Our target was a thioredoxin family protein from Alcaligenaceae.

Target sequence: MLIQNPSHHASTIANKLHDPDVWLVACYCAQWCGTCKEYFDAFKELSHRFPKHLFVWVDIEDDPELLDDIDIENFPTLLIQIEGKNHFFGTMLPYISHLERILQSIRPTDPARPDGPAAFTRLIQQA

Starting antibody Fv, with its heavy (HC) and light (LC) chains each numbered sequentially: VH: EVKLQESGPSLVKPSQTLSLTCSVTGDSIENMMLSWIRQFPGNRLEYMGFVDSLGRASYNPSLKSRISITRDTSKNQYYLDLNSVTTEDTAVYYCANAMGKYWGQGTTVTVSS VL: DIELTQSPATLSVTPGNSVSISCRASQSLEGFSRRGSIFWYQQKSHESPRLLIKYRKILASGIPSRFSGSGSGTDFTLSINSVETEDLAVYFCQQRHKSLVTFGGGTKLEIK

Every structure, and every call on whether a change helped, hurt or preserved binding, was computed rather than measured.

Given HC L54V, the first mutant was expected to bind about as well as the starting design. In CDR-H2, leucine had rested against target Pro94 and Tyr95, whereas the shorter valine reached only Pro94. Several contacts shifted elsewhere too, but touching Tyr95 appeared dispensable. The starting design remained the template, meaning the best design so far, on which the next change was made.

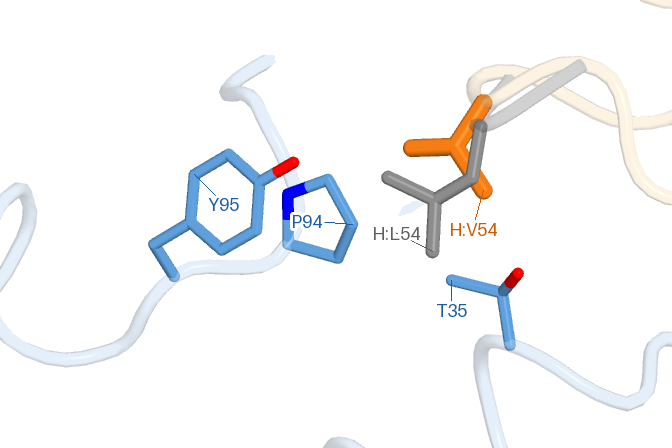
HC L54V beside target Thr35, Pro94 and Tyr95, with the old side chain gray, the new one orange and target residues blue. In every panel, a dashed line is a polar contact in that particular model; the discussion ignores those that don't recur across predictions.

Under HC N31Y, predicted affinity went up. This CDR-H1 asparagine had touched target Thr91 and Leu93, and tyrosine kept both while adding Met92 between them. The broad aromatic ring probably covered this largely nonpolar stretch better than a small amide could. The mutant became the template.

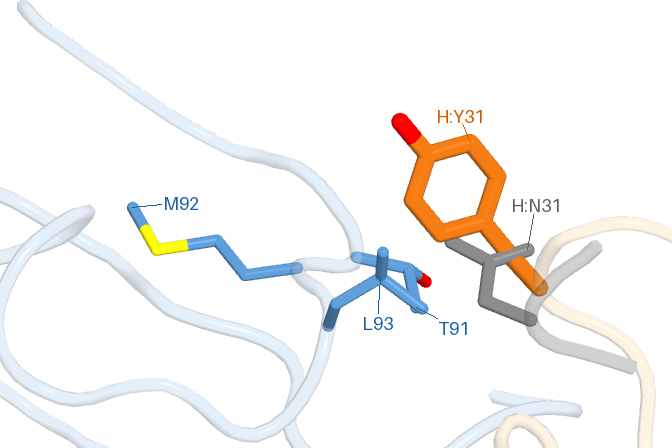
HC N31Y with target Thr91, Met92 and Leu93.

The computed verdict on LC R96H was essentially unchanged binding. Histidine preserved the CDR-L3 arginine's contact with target Trp32 and made a hydrogen bond to target Glu61. Meanwhile, LC Arg34 and LC Phe39 lost their packing against target Asp62 and Glu61, respectively, so gains and losses may have cancelled. The template kept its arginine.

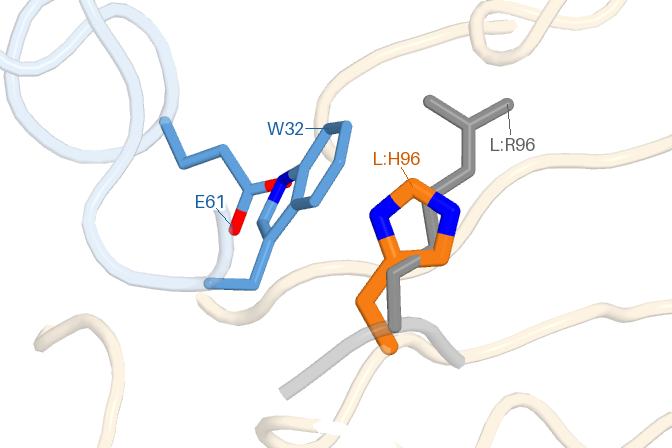
LC R96H with target Trp32 and Glu61.

The HC R56K mutant was predicted to keep roughly the template's affinity. In CDR-H2, arginine had formed a hydrogen bond to target Thr35 and a salt bridge to target Glu38. Lysine retained only the salt bridge, suggesting that the positive charge mattered more than the hydrogen bond. The change was not carried forward.

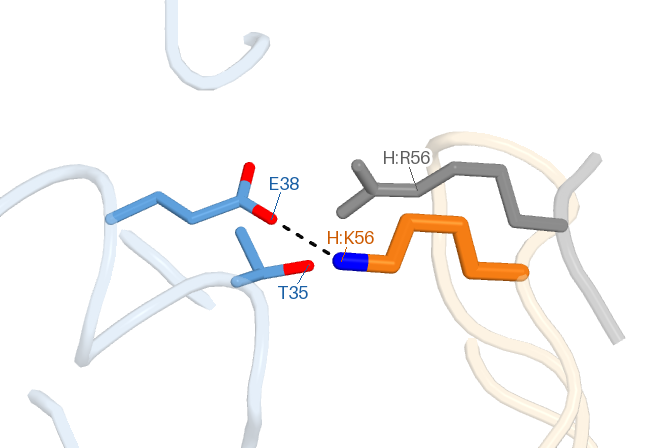
HC R56K with target Thr35 and Glu38.

The modelled effect of LC V101L on binding was positive. Valine at this CDR-L3 position had made no lasting contact, but leucine, a carbon longer, reached target Trp32. Elsewhere, HC Phe50 picked up target Cys33, and LC Phe32 met target Asn5 and Asp62. Burying more of the tryptophan's ring was a plausible source of the gain, and the leucine joined HC Tyr31 in the template.

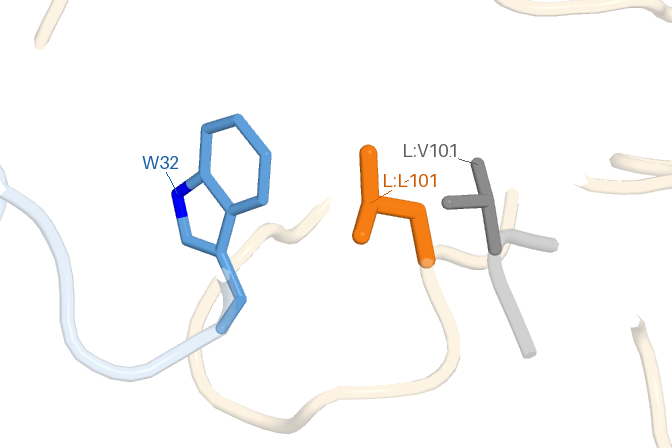
LC V101L with target Trp32.

Given HC Y31W, the mutant was expected to fall short of the template in binding. Tryptophan still lay against target Thr91 and Leu93 but missed Met92, just as the original asparagine had. The backbone hydrogen bond between HC Met33 and target Asn74 also disappeared, as did the contact of LC Leu101 with target Trp32. Perhaps the bulkier ring disturbed how the antibody sat. Tyrosine stayed.

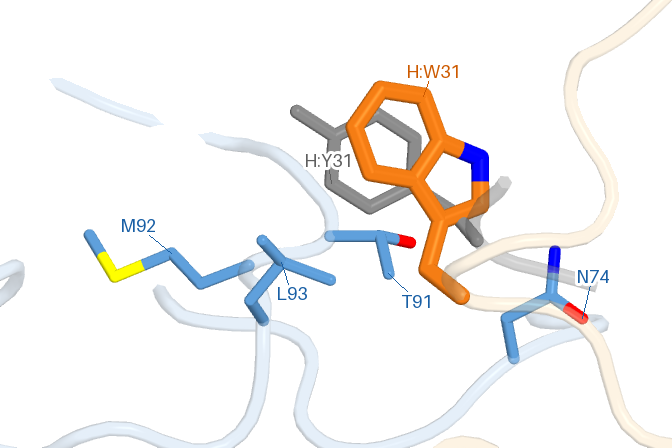
HC Y31W with target Asn74, Thr91, Met92 and Leu93.

Under HC M33L, computed affinity held steady. Like methionine, leucine at this CDR-H1 position nestled against target Asn74 and Phe75 and kept the backbone hydrogen bond to Asn74. A hydrophobic side chain of similar size apparently did the same job, and the template retained methionine.

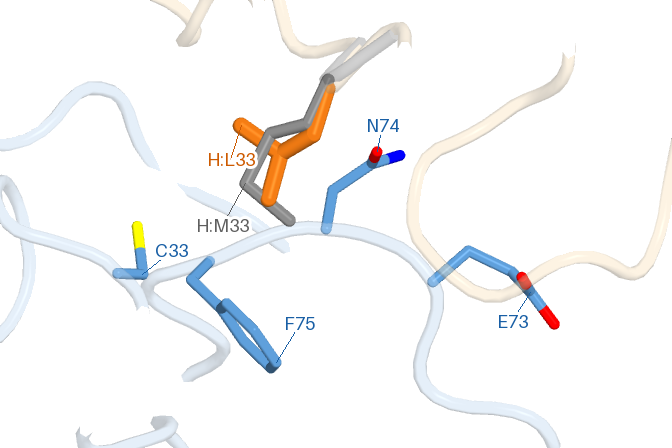
HC M33L with target Cys33, Glu73, Asn74 and Phe75.

The predicted verdict on HC R56G was reduced binding. With no side chain, glycine gave up both the hydrogen bond to target Thr35 and the salt bridge to target Glu38. Since lysine had shed that hydrogen bond without evident cost, the missing charge pair was the likelier cause, although glycine may also have loosened the loop. Arginine was kept.

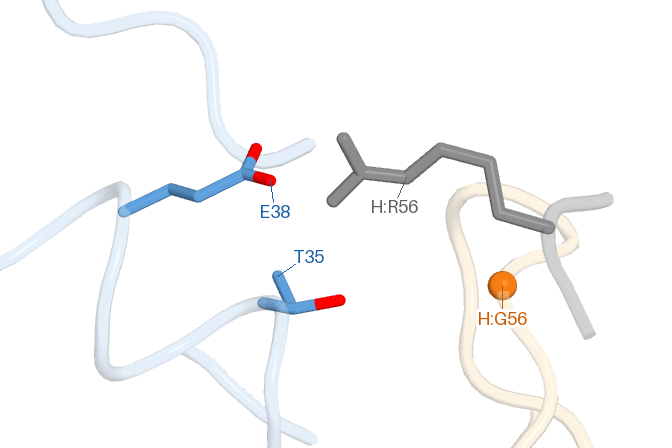
HC R56G with target Thr35 and Glu38.

The LC R96H mutant, now made on the template carrying LC Leu101, was predicted to gain affinity. Here arginine had touched target Trp32 and formed a salt bridge with target Glu61. Histidine let go of Trp32 and sat against Glu61, hydrogen bonding to it. Elsewhere, HC Phe50 gained contact with Trp32, and LC Ser33 and LC Arg34 gained hydrogen bonds to target Asp62.

The same change had been neutral before LC V101L, so its value depended on its surroundings. One reading was that, with leucine covering target Trp32, a compact polar partner for Glu61 became the better fit. This mutant became the template.

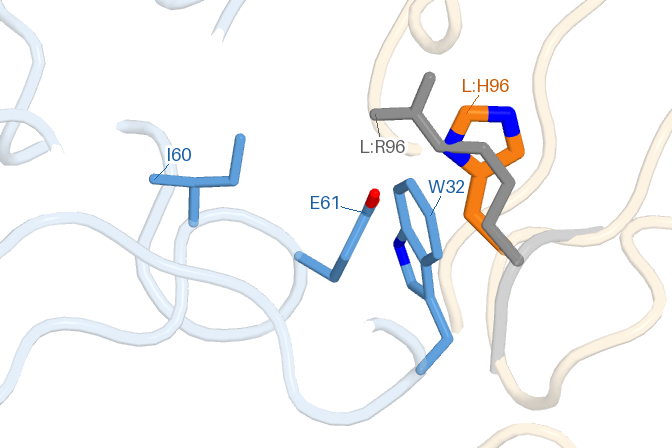
LC R96H with target Trp32, Ile60 and Glu61.

The computed effect of LC L101I on binding was strongly negative. Isoleucine lost leucine's hold on target Trp32, and LC Ser33 and LC Arg34 lost their backbone hydrogen bonds to target Asp62. Other antibody residues came into contact with Trp32 without making up the difference. Isoleucine, like the original valine, branches next to the backbone, so leucine's more distant branch probably put its bulk where the target's ring lay. Leucine remained.

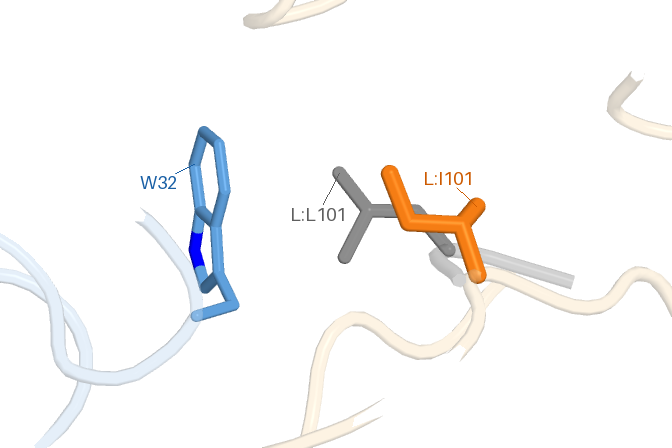
LC L101I with target Trp32.

Given HC L54Y, the mutant was expected to bind far more weakly than the template. Tyrosine traded leucine's contact with target Tyr95 for one with target Thr35, stayed against target Pro94 and hydrogen bonded to its backbone. Losing Tyr95 could hardly explain the drop alone, because valine had lost it harmlessly. The large ring may instead have shifted the antibody, since LC Ser33 and LC Arg34 each lost a hydrogen bond to target Asp62. The change was dropped.

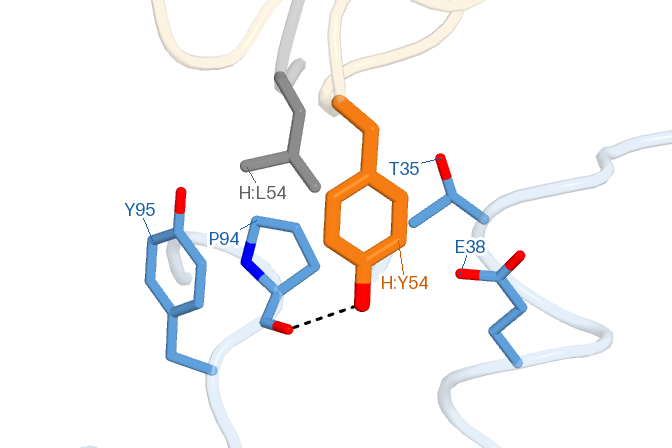
HC L54Y with target Thr35, Glu38, Pro94 and Tyr95.

Under HC F50Y, predicted affinity stayed about level. This CDR-H2 phenylalanine had leaned on target Trp32 and Cys33. Tyrosine kept Trp32 and exchanged the Cys33 contact for a hydrogen bond to the backbone of target Gly34. With the ring preserved, that seemed an even trade, and the template was left alone.

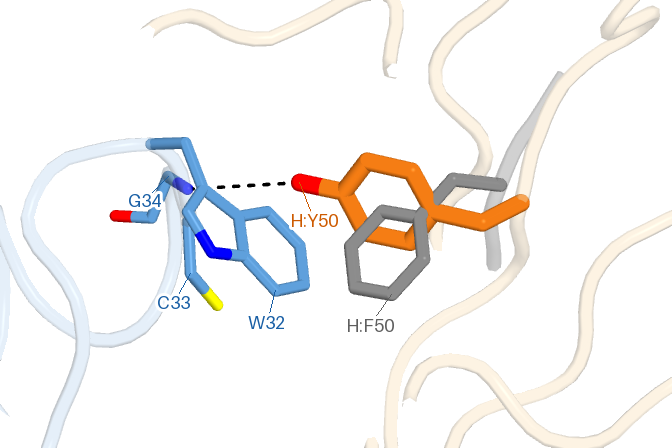
HC F50Y with target Trp32, Cys33 and Gly34.

The modelled verdict on HC F50L was weaker binding. Leucine only grazed target Trp32 and no longer met target Cys33. Being hydrophobic was apparently not enough here, where the reach and flat face of a ring seemed to suit the tryptophan. Phenylalanine stayed.

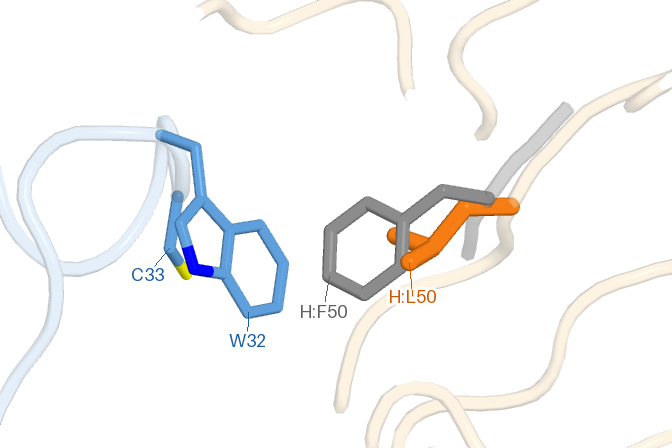
HC F50L with target Trp32 and Cys33.

The HC F50S mutant was predicted to lose affinity. Small, polar serine kept neither of phenylalanine's partners, target Trp32 and Cys33. HC Met33 picked up Cys33 but lost its packing and backbone hydrogen bond with target Asn74, perhaps because it moved toward the vacated space. This again pointed to a need for the ring, which the template retained.

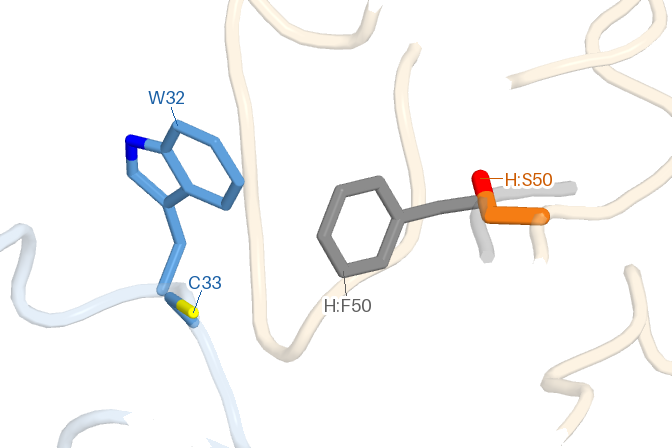
HC F50S with target Trp32 and Cys33.

The expected effect of LC Y55Q on binding was neutral. In CDR-L2, tyrosine had spread across target Ile60, Glu61, Pro64 and Leu67. Glutamine lay against only Glu61 and Pro64, but hydrogen bonded to Glu61 and to the backbone of Ile60. Those polar contacts plausibly offset the smaller footprint. The template kept tyrosine.

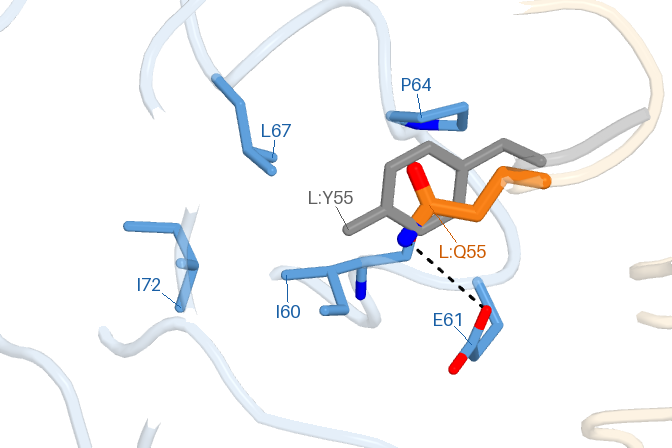
LC Y55Q with target Ile60, Glu61, Pro64, Leu67 and Ile72.

The best design overall was therefore HC N31Y + LC V101L + LC R96H. It was predicted to bind far better than the starting antibody, and its interface was modelled with confidence.

Final sequence: VH: EVKLQESGPSLVKPSQTLSLTCSVTGDSIEYMMLSWIRQFPGNRLEYMGFVDSLGRASYNPSLKSRISITRDTSKNQYYLDLNSVTTEDTAVYYCANAMGKYWGQGTTVTVSS VL: DIELTQSPATLSVTPGNSVSISCRASQSLEGFSRRGSIFWYQQKSHESPRLLIKYRKILASGIPSRFSGSGSGTDFTLSINSVETEDLAVYFCQQHHKSLLTFGGGTKLEIK

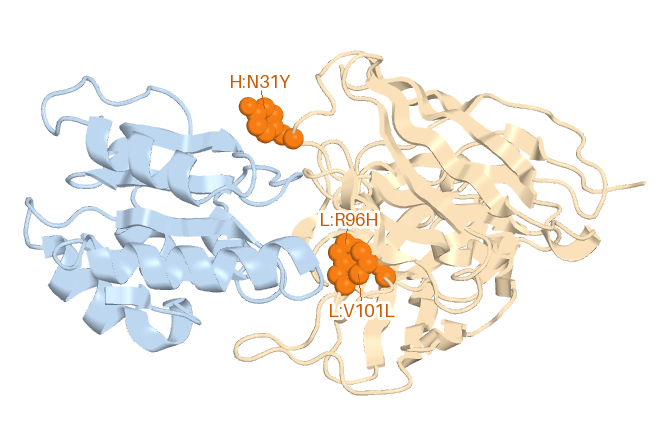
The final complex, with the target pale blue, the antibody pale orange and side chains that differ from the start as orange spheres.

So what did this target want from a binder? Around target Trp32, the predictions favored an aromatic ring at HC position 50 and leucine at LC position 101. With that leucine present, they preferred histidine at LC position 96, facing target Glu61. They also favored tyrosine at HC position 31, spanning target Thr91 to Leu93, and a positive charge at HC position 56, opposite target Glu38.

There was room for methionine or leucine at HC position 33, leucine or valine at HC position 54, and tyrosine or glutamine at LC position 55. The final model also paired HC Lys101 and LC Lys54 with target Asp71, and CDR-L1 with target Glu61, Asp62 and Glu65, although those antibody residues were never varied.

The predictions argued against stripping the side chain from HC position 56, removing the ring at HC position 50, and using tryptophan at HC position 31. The steepest predicted losses came from tyrosine at HC position 54 and isoleucine at LC position 101, suggesting that a side chain's shape mattered more there than added bulk or hydrophobicity alone.